# Side-chain substitutions in a minibinder against an Eggerthellaceae regulator

The target is a predicted transcriptional regulator from Eggerthellaceae, or possibly one domain of it.

Target sequence: MDIRKALGLRIKELREERDLPQRAFAEASGLDRSYLAAIENGQINVGIKTVERIAAGFGISVEQLFKGI

Starting binder sequence: DNLPSKLEVTEAAERFKELIHAEDFAAAARHLLKHSKALAQVADKLFDELANDPNLSPRGKEYAEGFKIFYFSPDQ

Computed backbone of the complex, before any changes:
């Protein structure tokens, strides 16, 4: 199992539950949109501070981001 | 002066291993972030110990490797 793919899917699910376009969430999180897309598709390695930034963009803890992974 | 004590580093490393063994990966992620500075001097050893732990579950080993990637990967 690839944890990058699991995390990417979790991020996409949370974003779609909130009806957030990828561009809008990238802006809210301080990320480049293509970088966020690669993260959601599990295509790149993600640093720990980027994980924290994404969780903050959803207004949740990192623990909540990893729930069910 | 602001460096974590040897006791803090040891306790942080042992707690992370406990969480990986318990397969509580949400708590492990939170712990890694909260204690990332304390773990910096021992991170290589910590992840090597997990990778070579004969008692760690296959899922635990997979996630330990994933957390190693997150810990050492550069951020954008």
């Amino acid at each position: 199992m690839d944890i990058r793919k699991a995390l990417g899917l979790r991020i996409k699910e949370l974003r779609e539950e909130r009806d957030l376009p990828q561009r809008a969430f990238a802006e809210a999180s301080g990320l480049d949109r293509s970088y966020l897309a690669a993260i959601e598709n599990g295509q790149i390695n993600v640093g720990i501070k980027t994980v924290e930034r994404i969780a903050a963009g959803f207004g949740i803890s990192v623990e909540q981001l990893f729930k069910g992974i | 002066d602001n460096l974590p004590s040897k006791l803090e580093v040891t306790e942080a490393a042992e707690r992370f291993k406990e969480l990986i063994h318990a397969e509580d990966f949400a708590a492990a992620a939170r712990h890694l972030l909260k204690h990332s500075k304390a773990l910096a001097q021992v991170a290589d050893k910590l992840f090597d110990e997990l990778a070579n732990d004969p008692n760690l579950s296959p899922r635990g080993k997979e996630y330990a490797e994933g957390f190693k990637i997150f810990y050492f990967s550069p951020d954008q």

All structures and changes in binding described here are computed predictions rather than measurements.

## 1. L32→F

The substitution L32→F, in helix 2 of the binder, scores far below the starting design. L32 has no steady contact with the target, yet with F32 the binder cannot be placed on it with confidence. No lost contact at this position explains the result, though the larger, rigid ring may disturb the binder's own packing. The starting design remains the running best.

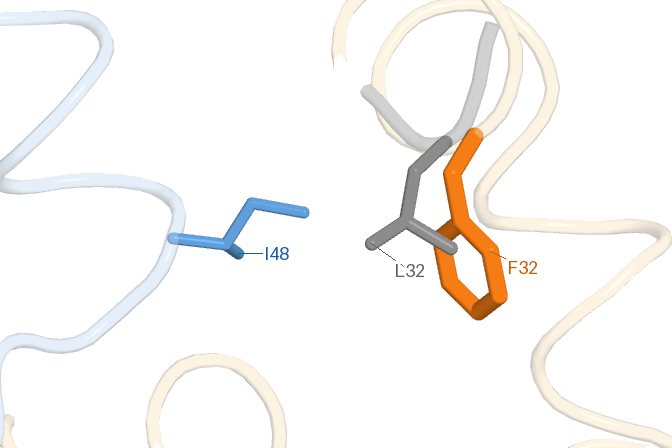
L32→F near target I48, with the variant overlaid on the earlier pose, the old side chain in gray, the new one in orange and the target in blue. These views use one predicted model apiece and draw its polar contacts as dashes; some don't hold up in repeat predictions, and the text doesn't count them.

## 2. R59→M and I69→Q

Together, R59→M and I69→Q in binder helix 3 are predicted to diminish binding greatly. Both chains happen to have an isoleucine at position 69. Binder R59 donates a hydrogen bond to the backbone of target I69, while binder I69 rests against target N45.

Methionine's side chain cannot donate that bond, and glutamine puts a flexible, polar group in place of a branched hydrocarbon. Either change could explain why the variant has no reliable binding position, and neither is kept.

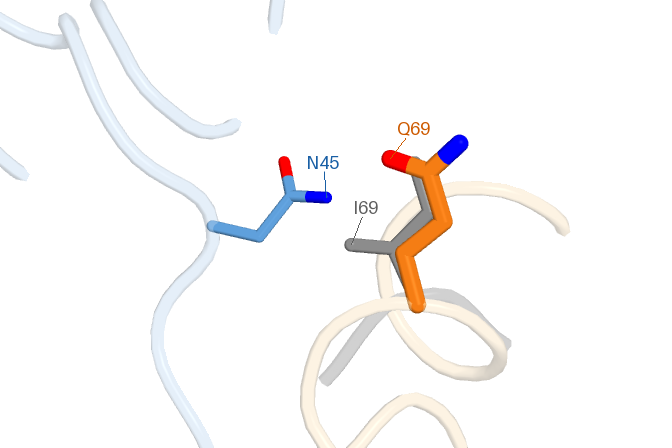
Binder I69→Q beside target N45, with the variant overlaid on the earlier pose.

## 3. F67→L and F70→R

A variant carrying F67→L and F70→R, both in helix 3, ranks far lower than the running best. Binder F67 lies against target F66. Binder F70 covers a hydrophobic patch formed by target I3, L7, V46 and F66, and its backbone forms a hydrogen bond with that of target I48.

The variant yields no convincing complex and is dropped. Burying a charged arginine among nonpolar groups is probably costly, but the loss of the ring at position 67 may also contribute.

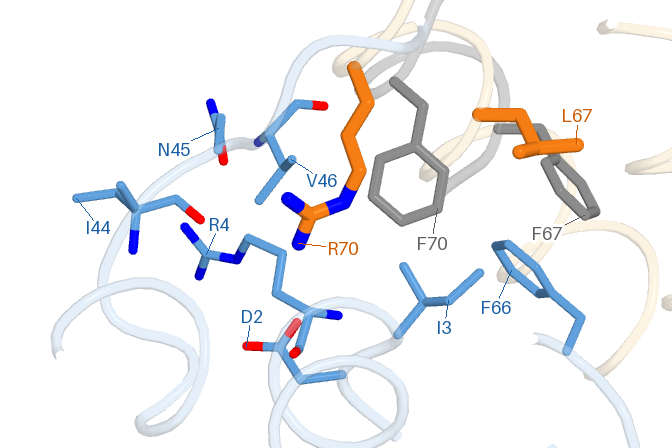
F70→R and F67→L overlaid on the earlier pose, with target D2, I3, R4, I44, N45, V46 and F66.

## 4. A27→H

In helix 2, A27→H is predicted to boost binding. Binder A27 only grazes target E63, and H27 makes no steady contact with the target, so the contacts do not explain the gain. An indirect effect on the helix or on neighboring side chains is possible. The variant with H27 becomes the running best.

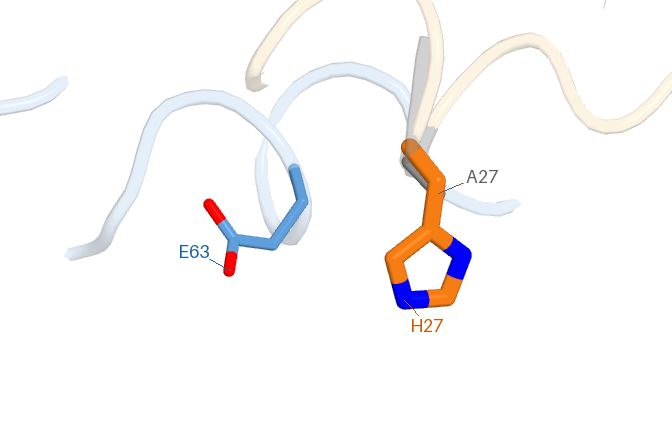
Binder A27→H shown with target E63.

## 5. F70→M

With F70→M in helix 3, the design ranks about level with the running best. Binder F70 touches target I3, L7, V46, I48 and F66. M70 retains the packing with I3 and F66 and the backbone hydrogen bond to I48, while nearby binder S73 loses touch with target V46.

Methionine is nonpolar and flexible, and seems to fill enough of the patch that an aromatic ring is dispensable. With no gain, the running best keeps F70.

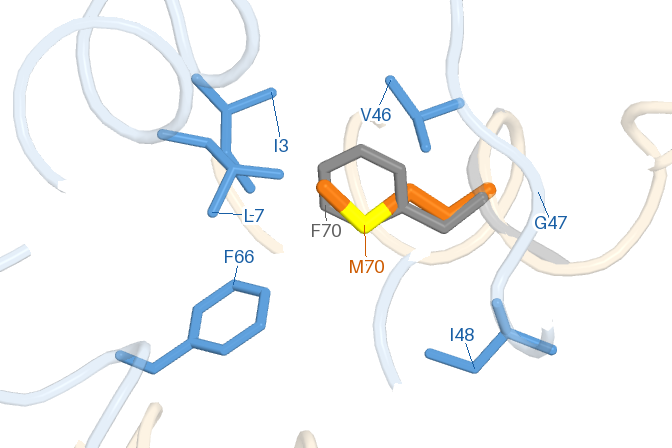
Binder F70→M among target I3, L7, V46, G47, I48 and F66.

## 6. L33→Y and E62→M

Combining L33→Y in helix 2 with E62→M in helix 3 gives a variant that scores far below the running best. Binder L33 fits against target I48, E52 and V62, whereas binder E62 has only glancing contact with target M1, D2 and I3 in this design.

The variant's placement on the target is uncertain. Tyrosine may be too bulky for the leucine's site, and methionine removes a carboxylate near the target's N-terminus. The two effects cannot be separated, and both substitutions are discarded.

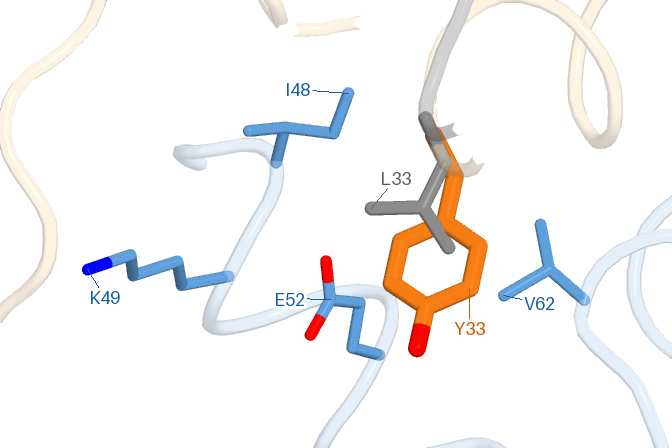
Binder L33→Y with target I48, K49, E52 and V62.

## 7. E62→Y and F67→H

The helix 3 pair E62→Y and F67→H is predicted to diminish binding sharply. In the running best, binder E62 brushes the target's first residues and binder F67 leans on target F66. After the substitutions, no dependable arrangement of the two chains emerges.

Histidine is smaller and more polar than phenylalanine, so it plausibly suits the aromatic partner less well, while tyrosine replaces a charge with a bulky ring. Either could be responsible, and the running best is unchanged.

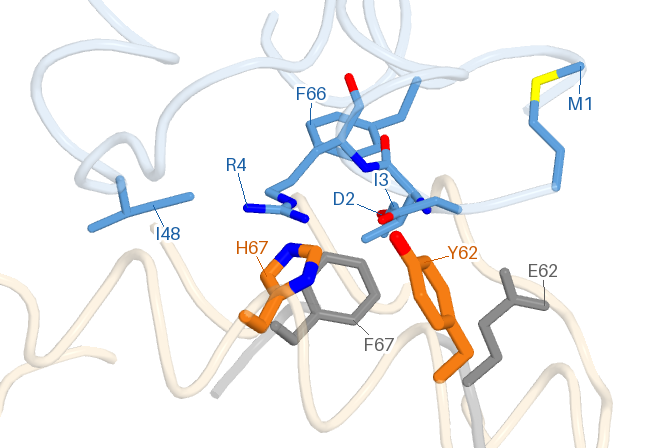
E62→Y and F67→H overlaid on the earlier pose, with target M1, D2, I3, R4, I48 and F66.

## 8. Y63→R and S73→T

With Y63→R in helix 3 and S73→T in the following loop, the variant ranks far higher than the running best. Binder Y63 lies against target I3 and I69. R63 preserves both contacts and adds hydrogen bonds to the backbone of target M1 and I69. Arginine suits such a site because its hydrocarbon stem can pack while its tip donates bonds to carbonyl oxygens.

Binder T73, a methyl group larger than serine, keeps the contacts with target N45 and V46 and also reaches G47. Elsewhere, binder F25 now meets target I69, and binder E62 settles against target D2 despite their like charges. Neither substitution is tested alone, so the gain belongs to the pair, and both enter the running best.

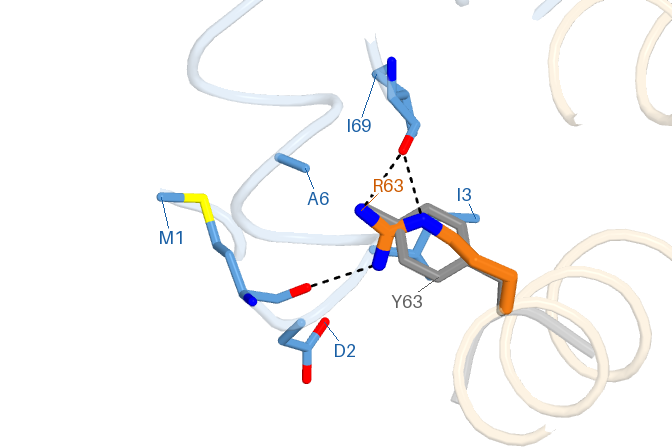
Binder Y63→R with target M1, D2, I3, A6 and I69.

## 9. E62→M and F67→L

The variant with E62→M and F67→L in helix 3 scores far below the new running best. Binder E62 now touches target D2 and accepts a hydrogen bond from the backbone of target I3, while binder F67 contacts target I3 and F66.

Methionine is a poor hydrogen-bond acceptor and leucine offers less surface than phenylalanine, which may be why the complex can no longer be modelled with confidence. Each substitution has appeared in an earlier unfavorable pair, but neither has been isolated. Both are set aside.

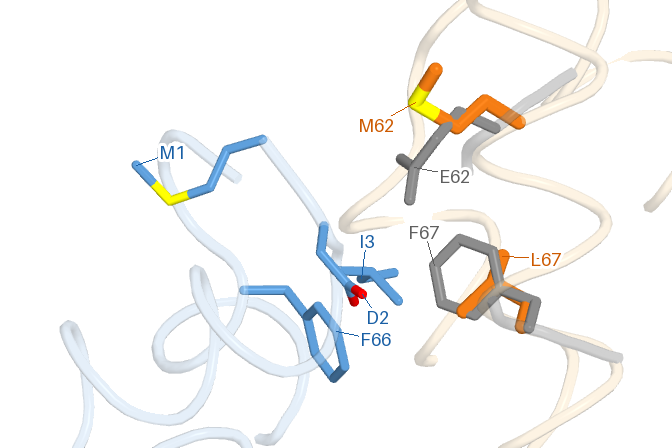
Binder E62→M and F67→L with target M1, D2, I3 and F66.

## 10. H27→A

Restoring the original helix 2 residue by H27→A is predicted to diminish binding by a large margin. Binder H27 scarcely reaches target E63, and A27 has no steady target contact. The direction agrees with variant 4, and again the contacts offer no explanation. A position can evidently matter without gripping the target, and H27 stays in the running best.

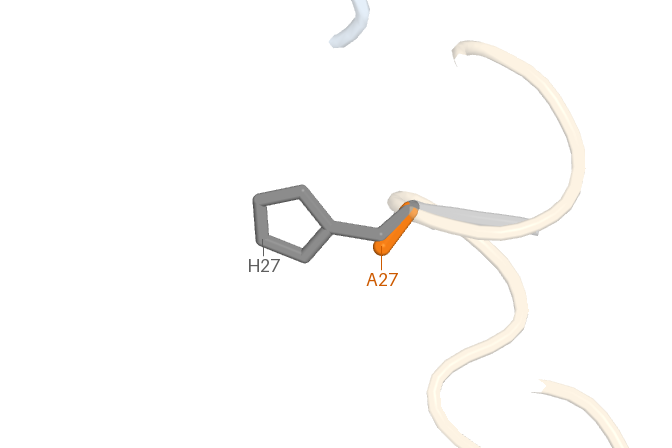
Binder H27→A, with the old binder overlaid on the new pose and no target residue near enough to draw.

## 11. E62→D and D75→Y

Pairing E62→D in helix 3 with D75→Y in the C-terminal loop produces a design that ranks far lower. Binder D62 keeps the charge of glutamate but is one methylene shorter, and it loses the contacts with target D2 and I3. Binder D75 sits against target G47 and K49 and forms hydrogen bonds with target T50 and the backbone of K49 and T50. Y75 instead rests on target R53.

The binder also shifts, separating its F25, R30 and F67 from target I69, E63 and I3, respectively. Too little reach at position 62, too much bulk at 75, or both could cause this movement. Neither substitution is carried forward.

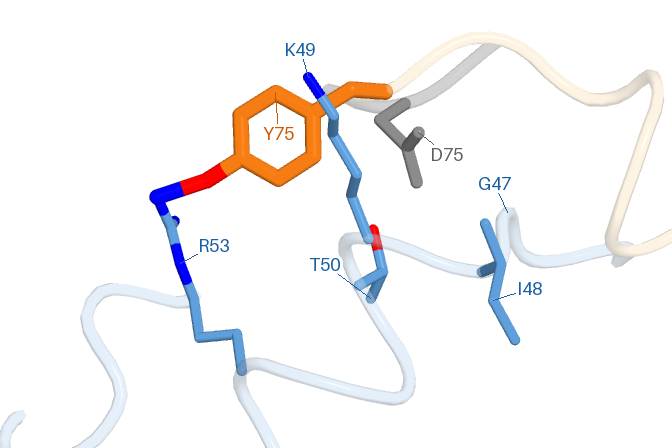
Binder D75→Y with target G47, I48, K49, T50 and R53.

## 12. H27→A and R30→G

The helix 2 combination of H27→A and R30→G scores above the running best. Binder R30 lies along target E63 and forms a salt bridge with it, whereas G30 only skims target V62 and E63. Binder position 27 has marginal contact with target E63 both before and after.

This variant differs from variant 10 only by R30→G, so glycine is clearly preferred to arginine when position 27 is alanine. The contacts do not show why. One possibility is that the salt bridge repays too little of the cost of immobilizing and desolvating a long, charged side chain. A27 and G30 both pass into the running best.

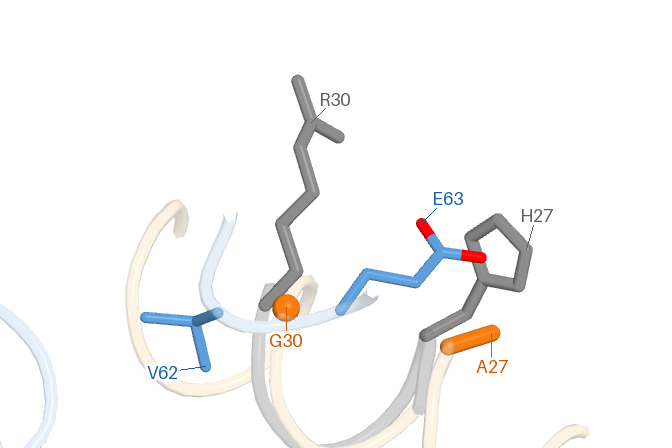
Binder R30→G and H27→A with target V62 and E63.

## 13. E62→K and D75→Q

Introducing E62→K in helix 3 and D75→Q in the loop is predicted to diminish binding severely. Binder E62 accepts a hydrogen bond from the backbone of target I3, and binder D75 does likewise at target K49 and T50. The variant has no trustworthy placement and is not kept.

Lysine might seem a natural partner for the acidic target D2, but its side chain cannot accept a hydrogen bond. Glutamine, longer than aspartate and uncharged, may fit its own site poorly. How much each contributes is unresolved.

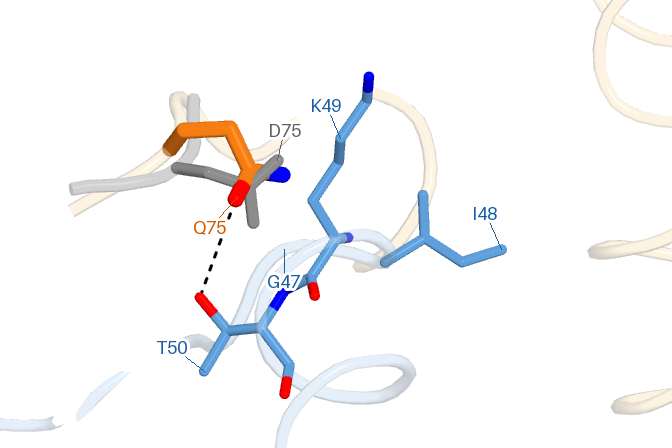
Binder D75→Q with target G47, I48, K49 and T50.

## 14. F70→M and D75→A

A variant with F70→M in helix 3 and D75→A in the loop ranks higher than the running best. Binder M70 gives up the phenylalanine's contacts with target I3, L7 and V46 and nestles against G47, I48 and V51. It keeps the contact with target F66 and the backbone hydrogen bond to I48. Binder A75 loses the aspartate's hydrogen bonds and hardly touches target K49 and T50, and binder T73 parts from target N45.

A small residue at position 75 may let the methionine settle differently, or may avoid the cost of desolvating a charge. F70→M alone is neutral in variant 5, but in a different background, so the credit stays with the pair. Both join the running best.

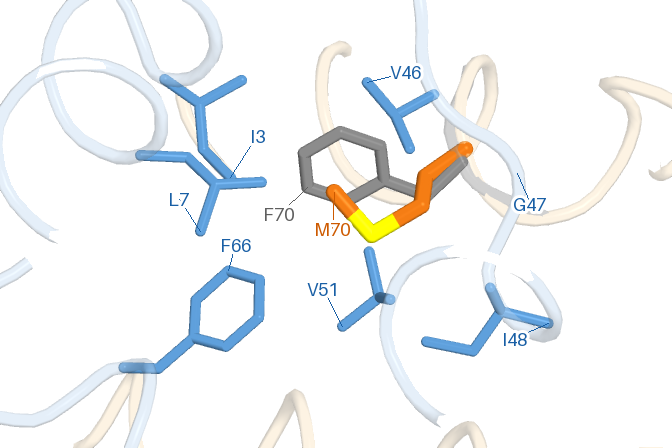
Binder F70→M among target I3, L7, V46, G47, I48, V51 and F66.

## 15. E62→S

On its own, E62→S in helix 3 scores far below the running best. Binder E62 contacts target D2 and bonds to the backbone of target I3, whereas S62 makes no lasting contact with the target.

This variant isolates position 62, which until now has changed only in pairs. It suggests that the site needs a hydrogen-bond acceptor with glutamate's reach, a reading consistent with the variants containing methionine, tyrosine, aspartate or lysine there. E62 is retained.

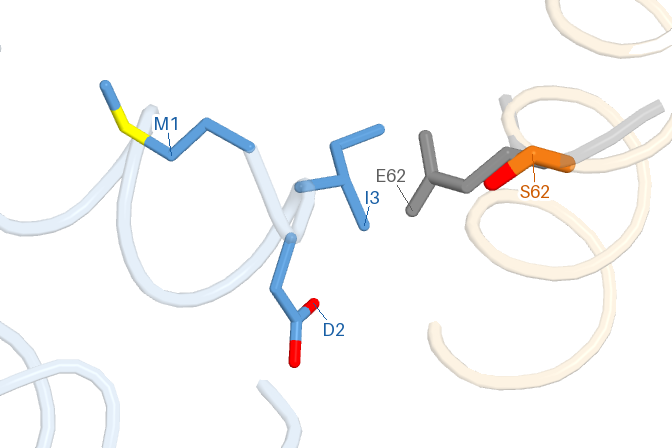
Binder E62→S with target M1, D2 and I3.

## 16. A27→R and I69→D

The binder substitutions A27→R in helix 2 and I69→D in helix 3 leave predicted binding about the same. Where A27 only grazes target E63, R27 lies against it and forms a salt bridge. Binder D69 maintains the isoleucine's contact with target N45, but binder M70 loses its packing with target G47 and I48.

The gain and the losses may cancel, or each may matter little. Neither substitution is adopted.

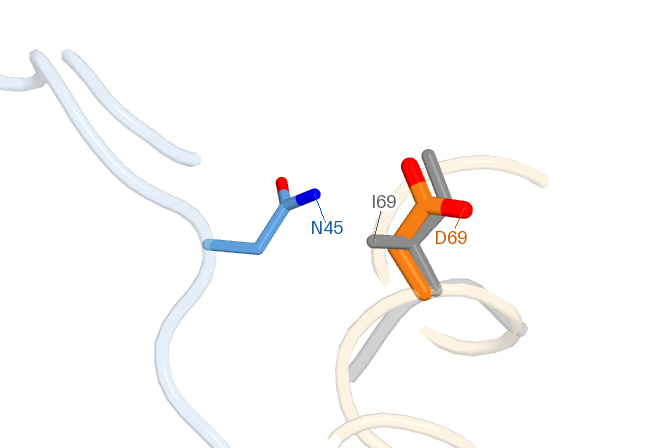
Binder I69→D beside target N45.

## The best design and what the target favors

The best design overall is variant 14, which ranks far higher than the start and has a confidently predicted interface. It carries R30→G, Y63→R, F70→M, S73→T and D75→A, with position 27 back at its original alanine.

Final binder sequence: DNLPSKLEVTEAAERFKELIHAEDFAAAAGHLLKHSKALAQVADKLFDELANDPNLSPRGKERAEGFKIMYFTPAQ

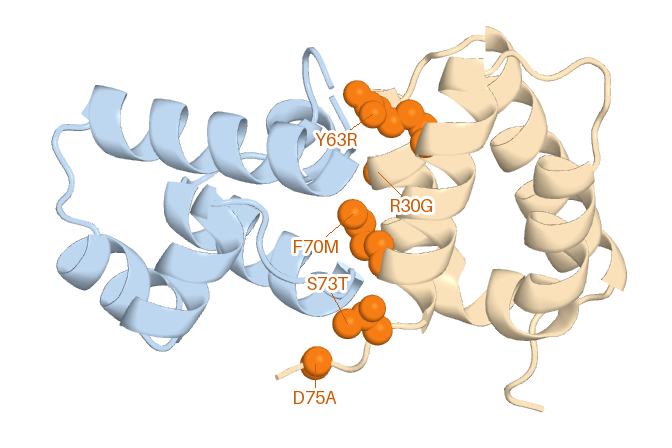
The whole final complex, with the target in pale blue, the binder in pale orange and the side chains that differ from the start as orange spheres.

The predictions favor a nonpolar center to the interface. In binder helix 2, A26 and A29 lie against target F66, F25 meets target I69, and L33 contacts target I48, E52 and V62. In helix 3, F67 covers target I3 and F66, and position 70 takes a large hydrophobic side chain, either methionine or phenylalanine, while its backbone bonds to target I48.

Around this center, they favor long polar side chains that reach the target's backbone. Glutamate at binder position 62 has the strongest support. Arginine at 63 is favored together with threonine at 73, which lies on target V46 and G47. Small residues do well at binder positions 30 and 75, glycine alongside A27 and alanine alongside M70, and a salt bridge to target E63 brings no evident advantage. If binder R30 is present, histidine is preferred to alanine at 27.

The predictions argue against replacing binder E62 or placing phenylalanine at 32. With less certainty, because the evidence comes from paired substitutions, they also disfavor tyrosine at 33, leucine or histidine at 67, arginine at 70, tyrosine or glutamine at 75, and methionine at 59 combined with glutamine at 69.